The target was a DNA ligase D 3'-phosphoesterase domain-containing protein from Acidobacteriaceae. Its site comprised a short helix and the loops and strands around it, a surface that mixed exposed hydrophobic side chains with charged ones.

Target sequence: MEAEPRRHVFRERAYAMKKHDATRLHYDLRLEWNGVLLSWALPVGPSCYAGVYREAIEMEDHRLAYLLFEGVHETGPIMRWDCGTWEPHPESDDAAGSLSRGILRFTLRGEKLKGSWTLTRTNARTSTSKPIWMLCKDRDAFAESRPGKCILEEQPNSITKKTMVQIVQAWTSPRDKHERQTKLFDM

The binder was an antibody Fv with a heavy chain (HC) and a light chain (LC), starting from: VH: EVQLVESGGGLVQPGGSLRLSCAASGYTFSDNVVHWVRQAPGKGLEWVGMIFVYNGNTRFNPNFKDRFTISADTSKNTAYLQMNSLRAEDTAVYYCATEDTRTFGFDYWGQGTLVTVSS VL: DIQMTQSPSSLSASVGDRVTITCKSSQSLYFSEHSVNYLAWYQQKPGKAPKLLIYWASKLQSGVPSRFSGSGSGTDFTLTISSLQPEDFATYYCQQVLADPLTFGQGTKVEIK

Structure prediction before any mutation:
Amino acid sequence: MEAEPRRHVFRERAYAMKKHDATRLHYDLRLEWNGVLLSWALPVGPSCYAGVYREAIEMEDHRLAYLLFEGVHETGPIMRWDCGTWEPHPESDDAAGSLSRGILRFTLRGEKLKGSWTLTRTNARTSTSKPIWMLCKDRDAFAESRPGKCILEEQPNSITKKTMVQIVQAWTSPRDKHERQTKLFDM
Amino acid sequence: EVQLVESGGGLVQPGGSLRLSCAASGYTFSDNVVHWVRQAPGKGLEWVGMIFVYNGNTRFNPNFKDRFTISADTSKNTAYLQMNSLRAEDTAVYYCATEDTRTFGFDYWGQGTLVTVSS
Amino acid sequence: DIQMTQSPSSLSASVGDRVTITCKSSQSLYFSEHSVNYLAWYQQKPGKAPKLLIYWASKLQSGVPSRFSGSGSGTDFTLTISSLQPEDFATYYCQQVLADPLTFGQGTKVEIK
């Protein structure tokens, strides 16, 4: 009998929200599930007000290796605006099934975004036939209650407090950037 | 400098088991992906699988999933390839490699370790 | 799974020659969100590990001589060595890195006359 391999026990699933200064500035939601990053592009970005719906365009799944990237990509600079963990609510415990049904309810444990959120697919599609979902903050203790607030304006910088300009200015080779980026997160 | 060093290769009988190690240094191990790639004598490169070290999730070439497992020990900066039920066709040099998170290129490779499955 | 096919399987050329190796994928490697093709090229010398030459089909890895270049998009890709040098004797592999399982071409052996 061969020995049992050492395996990691239960792990929390990774979450990231990227800010991408492409042709149009937008945000990208990444949710780790079954070895890939489930992905939506948010042209306006998330809102922390309960009952506010923000467009979320379903995108191709990304390889996990992309999770921690911050730097300059072919389409423009990319910031790790938020990061942390996520988990689906019990009724959405199979994310693949939830995607098929067009509703995913989940909890975020980010540095910036927290609490319960819902993604709901609409009947609409982009001009390139990508499904359009709506992202909504659910009513809970983490919903914003103060008038006139926008987390995207109040906390515009990377999780390590860099501006997009600073990210571009510090950009180096992939390996040098990786080492530098890791040190910033450790601080 | 990024360095990867494989070890644990050797001669093993058919049906046997072997665990390979990939010791990493010069980068943040826990924030990266470790791949295993093999090359049978005179043949091309074949992707075996990978581990996302951050959370322990793995992906495999379907041909190996039931016989091989991949794990990592972040306290030792080491990834492992556990090979079970070995066959003669598993004879190969086994490499570990890192993946650049932007480009997906395998930018650093170990020197390889030879596994020979023979009676 | 995405199949990768290289041609030729081998070639012989003289120092100074322009060498072209092709790679074809069974599915497009273009990723529209990033506007890149997820194809890599590697050089492997006998008894050594592969060395990354090209990423995103056309971008030169740091430290790789400028005589190497990559081109192509979608399913058809080319590695070019503009002026072959004695140290370029090796086997060259393409690899798709768009989707798991990751796959390599079968290799092209370049022999110098």

All structures and effects on binding described here were a model's computed estimates, and none was measured. Numbering is sequential along each chain, not by an antibody scheme. Each mutant was made from and compared with the parent, the best design up to that point.

In the starting model, target R63 formed salt bridges with HC E99 and LC D100 and lay against HC F104 and LC L102. The HC loops covered the target helix, L64 to L67, while HC N55 and N57 hydrogen-bonded to target E32. CDR-L1 ran alongside target E60, H62, Y66 and H73.

Note re HC D31L with LC F31R: predicted affinity for the target weakened sharply. In the parent, HC D31 in CDR-H1 only grazed target L68, whereas the ring of LC F31 in CDR-L1 rested on target E60 and H62. The mutant could not be placed reliably, so its contacts were unknown. Trading a packed ring for a flexible cation seemed the likelier cost, though the mutations were not separated.

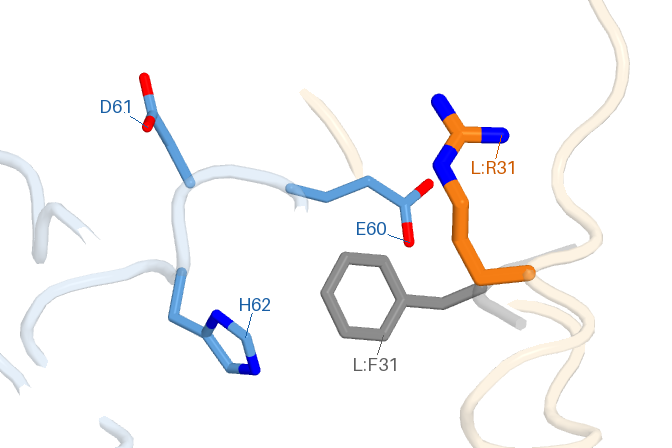
LC F31R overlaid on the parent's pose, with the old side chain in gray, the new one in orange, and target E60, D61 and H62 in blue. Only one of the repeated predictions is pictured each time, with dashes for its possible hydrogen bonds; only those that persist from model to model count as bonds in the text.

The HC F104Y and LC L102W substitutions greatly reduced computed affinity. HC F104 in CDR-H3 had sat against target R63, A65 and Y66, and LC L102 in CDR-L3 against the same arginine. No dependable binding mode emerged for the mutant. An added hydroxyl and a bulky indole could each have crowded the space around target R63.

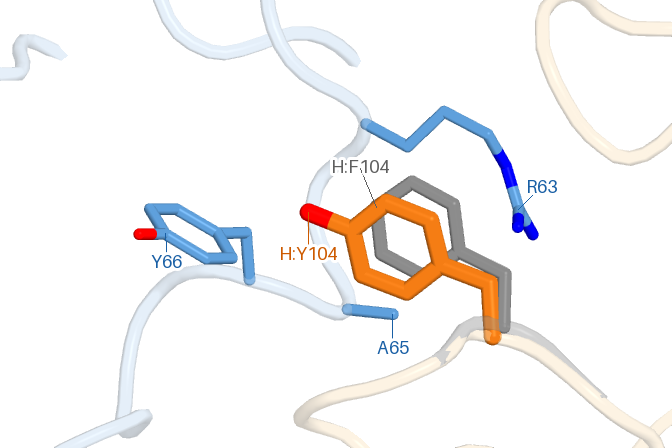
HC F104Y overlaid on the parent's pose, with target R63, A65 and Y66.

Modelled binding by the HC E99A, LC D100P mutant trailed far behind that of the parent. These mutations removed the CDR-H3 and CDR-L3 carboxylates that had paired with target R63, and the complex was no longer well defined. Leaving the arginine without a countercharge was a plausible cause, although proline might also have distorted CDR-L3.

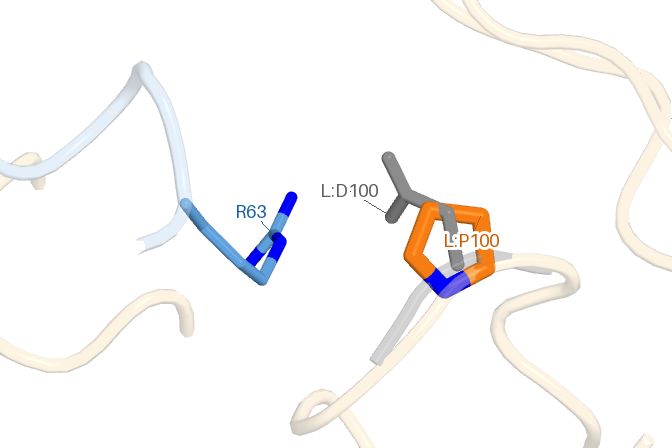
LC D100P superposed on the parent's pose, beside target R63.

Note on HC R102Q with LC S35T: predicted binding went down steeply. HC R102 in CDR-H3 had lain against target F69, W171 and P174. Glutamine kept target F69 and W171, exchanged P174 for H73, and hydrogen-bonded to the backbone of V72. In CDR-L1, LC S35 had brushed target E74 and T75, and threonine brushed only T75. LC S32 also gained a backbone hydrogen bond to target E60. These contacts did not explain so large a drop.

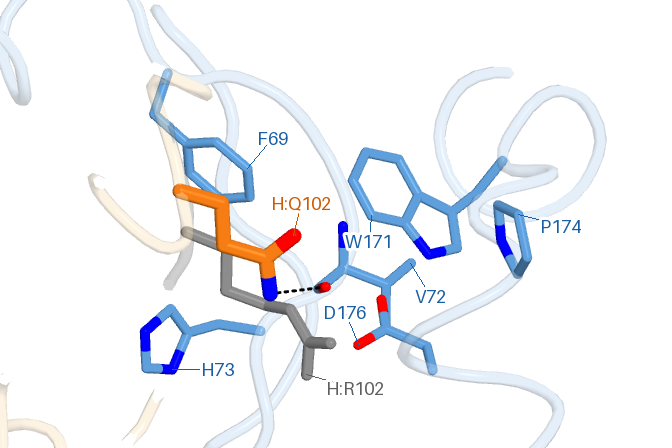
HC R102Q among target F69, V72, H73, W171 and P174.

The LC A99P mutation was predicted to leave the binder much less able to bind the target. This CDR-L3 alanine had made only glancing contact with target R63, yet the mutant had no trustworthy placement. Proline restricts the backbone and removes its amide hydrogen, so it may have bent the loop that presented LC D100 and L102 to that arginine.

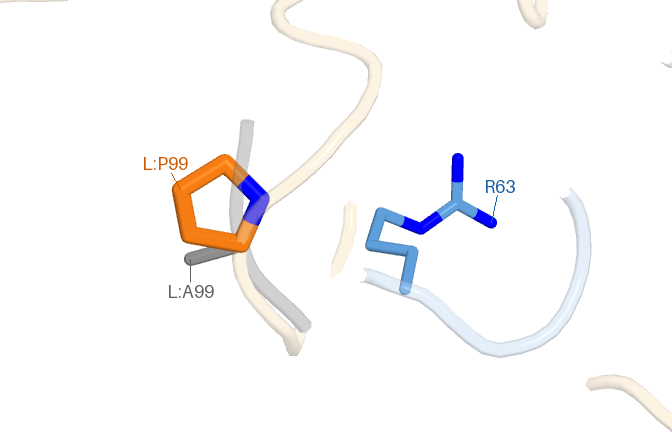
LC A99P overlaid on the parent's pose, next to target R63.

HC T101P with LC S35N was a computed gain for binding, and this mutant became the parent. HC T101 in CDR-H3 had touched target A65, and proline reached F69 as well. LC N35 made no steady contact where serine had skimmed target E74 and T75. The binder shifted, bringing HC Y54 onto target L67 and HC D100 and D107 onto target R175, while HC F104 left target A65. The proline ring may have offered nonpolar surface and steadied the loop, but its share of the gain was not isolated.

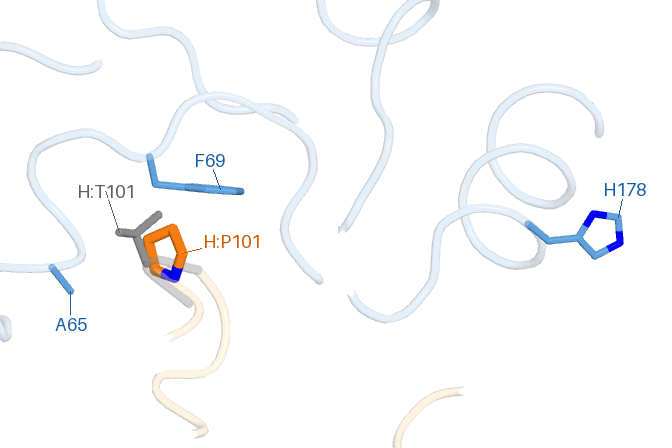
HC T101P with target A65, F69 and H178.

Note re LC H34F: predicted affinity improved, and the mutation was carried forward. In the parent, this CDR-L1 histidine lay against target Y66 and H73. Phenylalanine kept those neighbours and added target H62 and T75. Elsewhere, HC F104 regained target A65, HC E1 met target H178, and HC D100 came off target R175. As the only mutation, LC H34F accounted for the gain, probably because a larger, less polar ring fitted this aromatic patch better.

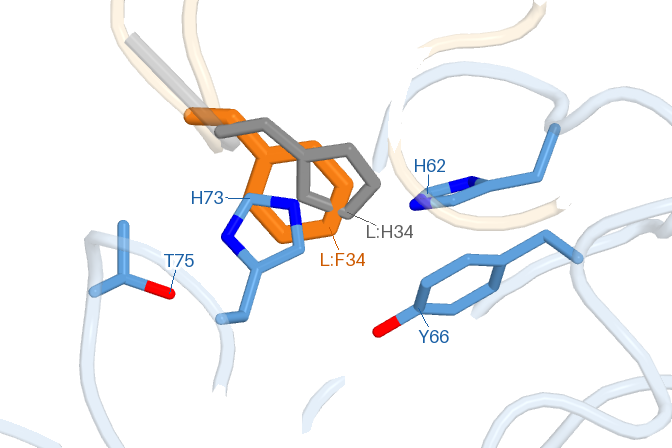
LC H34F among target H62, Y66, H73 and T75.

The HC Y54I and LC F31K substitutions severely reduced modelled affinity. HC Y54 in CDR-H2 had covered target A14, L67 and L68, and LC F31 had covered target E60 and H62. With both rings gone, the binder's position was too uncertain to assign contacts. The result echoed the mutant containing LC F31R and suggested that a cation replaced that ring poorly, though isoleucine could have contributed.

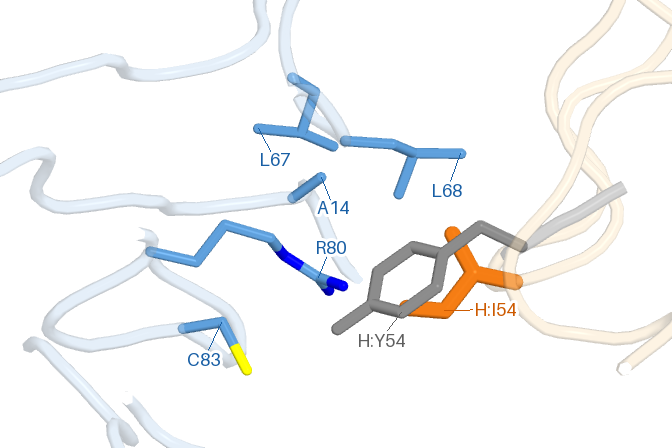
HC Y54I with target A14, L67, L68, R80 and C83.

Predicted binding by the HC N32F, HC Y54P mutant resembled that of the parent, which was retained. Phenylalanine in CDR-H1 stayed at the fringe of target L68 and R175, as asparagine had. Proline kept only target L68 from the tyrosine's patch. As the binder moved, HC R102 gained target W171, HC E1 and D107 lost their packing with target H178 and R175, and LC E33 lost a backbone hydrogen bond to target E60. The HC Y54 ring thus appeared dispensable, at least in this pairing.

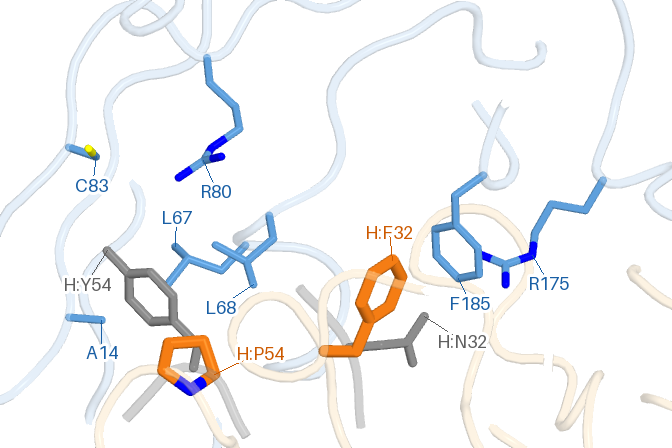
HC Y54P and N32F with target A14, L67, L68 and R175.

Note on HC F52L with HC N57S: computed binding went up, and both CDR-H2 mutations passed into the parent. HC F52 had pressed against target L64, L67 and L68, whereas leucine scarcely reached L64 and L67. Serine preserved the hydrogen bond that HC N57 had made to target E32 but gave up contact with target F10. The sparser contacts did not account for the gain. Smaller side chains might have eased the loop's fit, but neither mutation was tested alone.

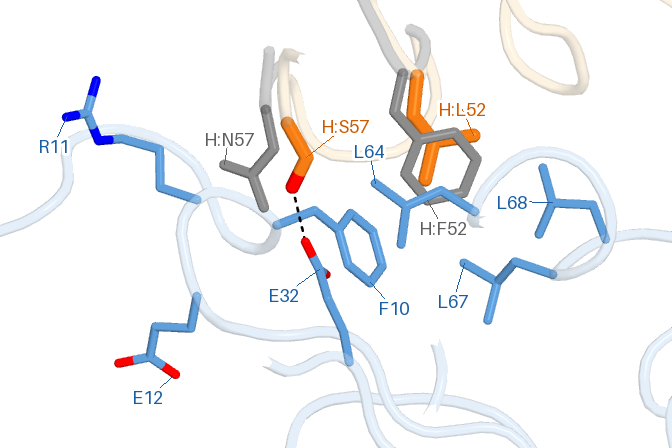
HC N57S and F52L with target F10, E32, L64, L67 and L68.

The HC D100L, HC P101I mutant was expected to be far less able to bind the target. HC D100 had been marginally in touch with target S173 and R175, and HC P101 had rested on target F69. The model found no convincing arrangement for the mutant. Larger hydrophobic side chains apparently did not compensate for what CDR-H3 lost, perhaps the proline's constraint or the negative charge near target R175.

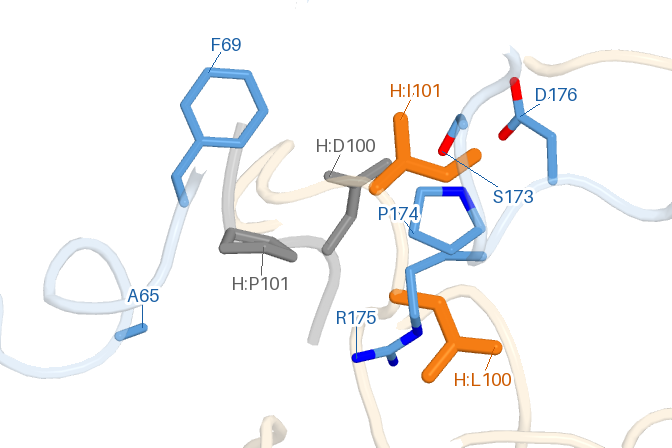
HC P101I and D100L overlaid on the parent's pose, with target A65, F69, S173 and R175.

HC L52E with LC S32G was a large predicted loss for binding. HC L52 had sat at the edge of target L64 and L67, while LC S32 in CDR-L1 had held target E60 through backbone and side-chain hydrogen bonds. The mutant's placement remained unresolved. A carboxylate beside leucines would be costly to strip of water, and glycine would remove the hydroxyl and loosen the loop, so either could have been responsible.

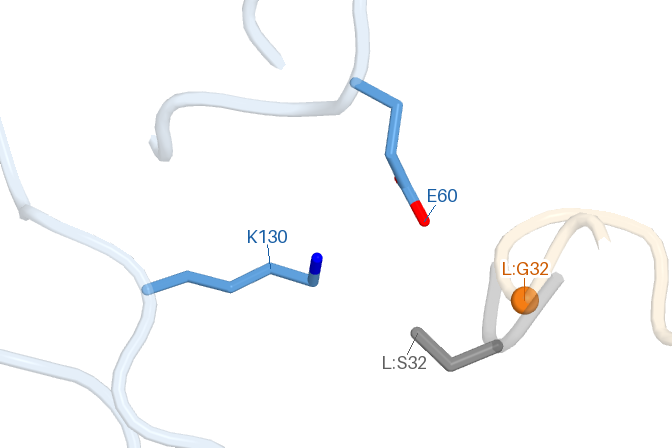
LC S32G with target E60 and K130.

Note re HC N32D: modelled affinity stayed about where it was, and the mutation was not kept. The asparagine had hydrogen-bonded to target R175 in this parent, but aspartate found no lasting partner despite its complementary charge. HC E99 lost its backbone hydrogen bond to that arginine, and HC Y108 its packing against it. Meanwhile, HC L52 settled onto target L67, and HC R102 gained target W171 and a backbone hydrogen bond to target H73. These changes may have offset one another.

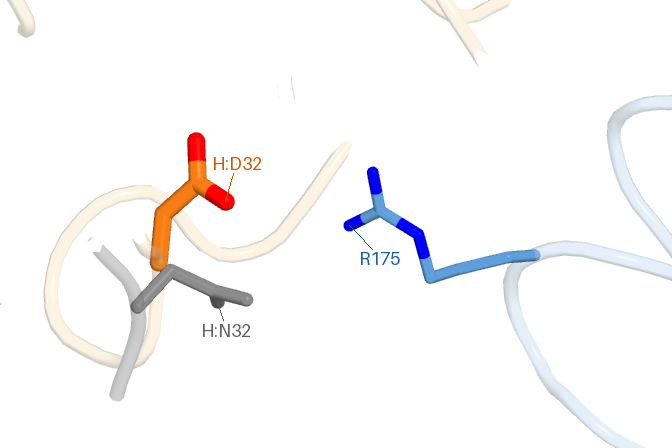
HC N32D beside target R175.

The LC F31K and LC L102D substitutions strongly reduced predicted affinity. Lysine stayed against target E60, formed a salt bridge with it and hydrogen-bonded to the backbone of target D61, but lost the ring's contact with target H62. Aspartate replaced the leucine's packing against target R63 with a salt bridge. The binder shifted, and CDR-H2 rearranged its contacts, HC D107 slipped off target R175, and LC S32 lost its backbone hydrogen bond to target E60. The new charge pairs presumably did not repay the lost nonpolar packing, especially as target R63 already had acidic partners.

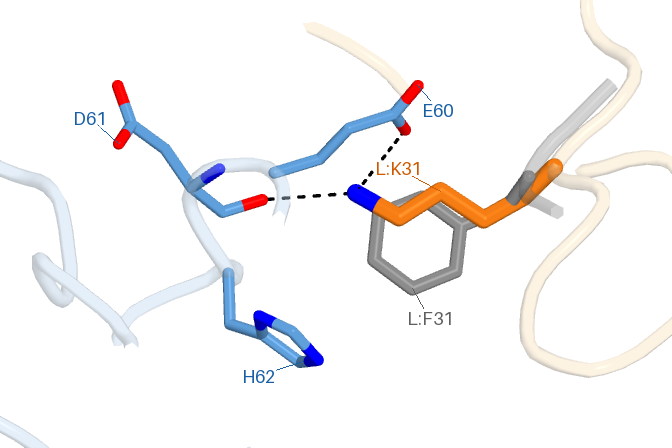
LC F31K with target E60, D61 and H62.

Computed binding by the HC R102W, LC L102W mutant fell far short of the parent's. HC W102 kept the arginine's contacts with target F69 and H73 and added P174, while LC W102 lay against target R63 as leucine had. In the altered pose, HC D100 reached target P174 and HC Y108 reached target H178 and Q181. However, HC P101 left target F69, and HC N32 and E99 lost their hydrogen bonds to target R175. The indoles may have been accommodated only by displacing the binder from a better fit.

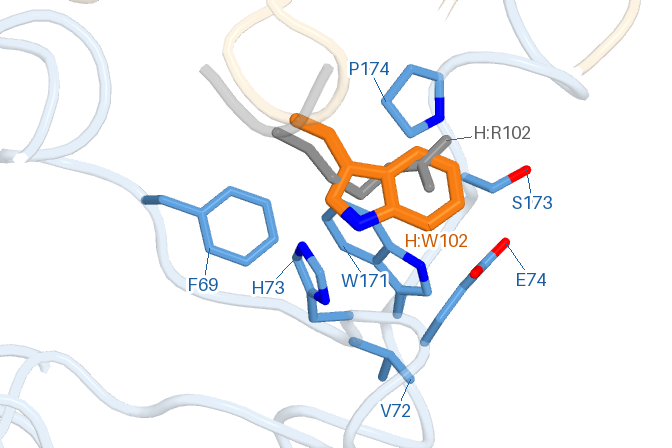
HC R102W among target F69, H73, W171 and P174.

The best design overall carried HC F52L, N57S and T101P with LC H34F and S35N. It was predicted to bind far better than the starting design, and its interface was modelled with confidence.

Final sequence: VH: EVQLVESGGGLVQPGGSLRLSCAASGYTFSDNVVHWVRQAPGKGLEWVGMILVYNGSTRFNPNFKDRFTISADTSKNTAYLQMNSLRAEDTAVYYCATEDPRTFGFDYWGQGTLVTVSS VL: DIQMTQSPSSLSASVGDRVTITCKSSQSLYFSEFNVNYLAWYQQKPGKAPKLLIYWASKLQSGVPSRFSGSGSGTDFTLTISSLQPEDFATYYCQQVLADPLTFGQGTKVEIK

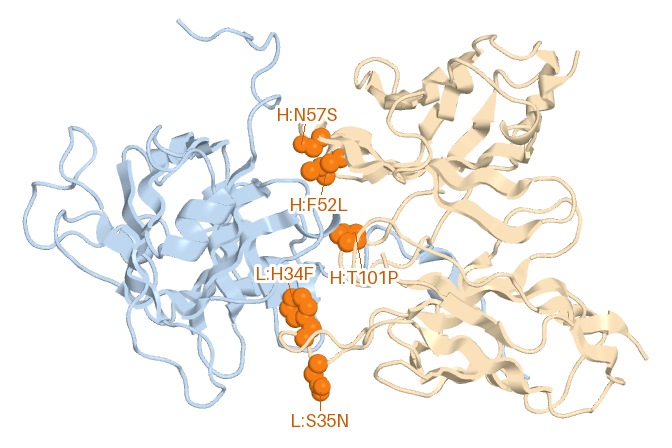
The whole final complex, with the target in pale blue, the binder in pale orange, and side chains that differ from the start as orange spheres.

Taken together, the predictions favored a binder that surrounded target R63 with acids at HC 99 and LC 100 and with nonpolar side chains, phenylalanine at HC 104 and leucine at LC 102. The clearest single preference was phenylalanine at LC 34, against target H62, Y66 and H73. Paired mutations, which were weaker evidence, pointed to a ring at LC 31 and serine at LC 32 beside target E60, proline at HC 101 and arginine at HC 102 on target F69, leucine at HC 52 near the helix, and a small hydrogen-bonding residue at HC 57 facing target E32. HC 32 and HC 54 appeared more tolerant. The predictions disfavored proline at LC 99, along with mutants that added bulk around target R63, removed its acidic partners, or put charges in place of the nonpolar side chains at LC 31, LC 102 and HC 52, even where new salt bridges formed.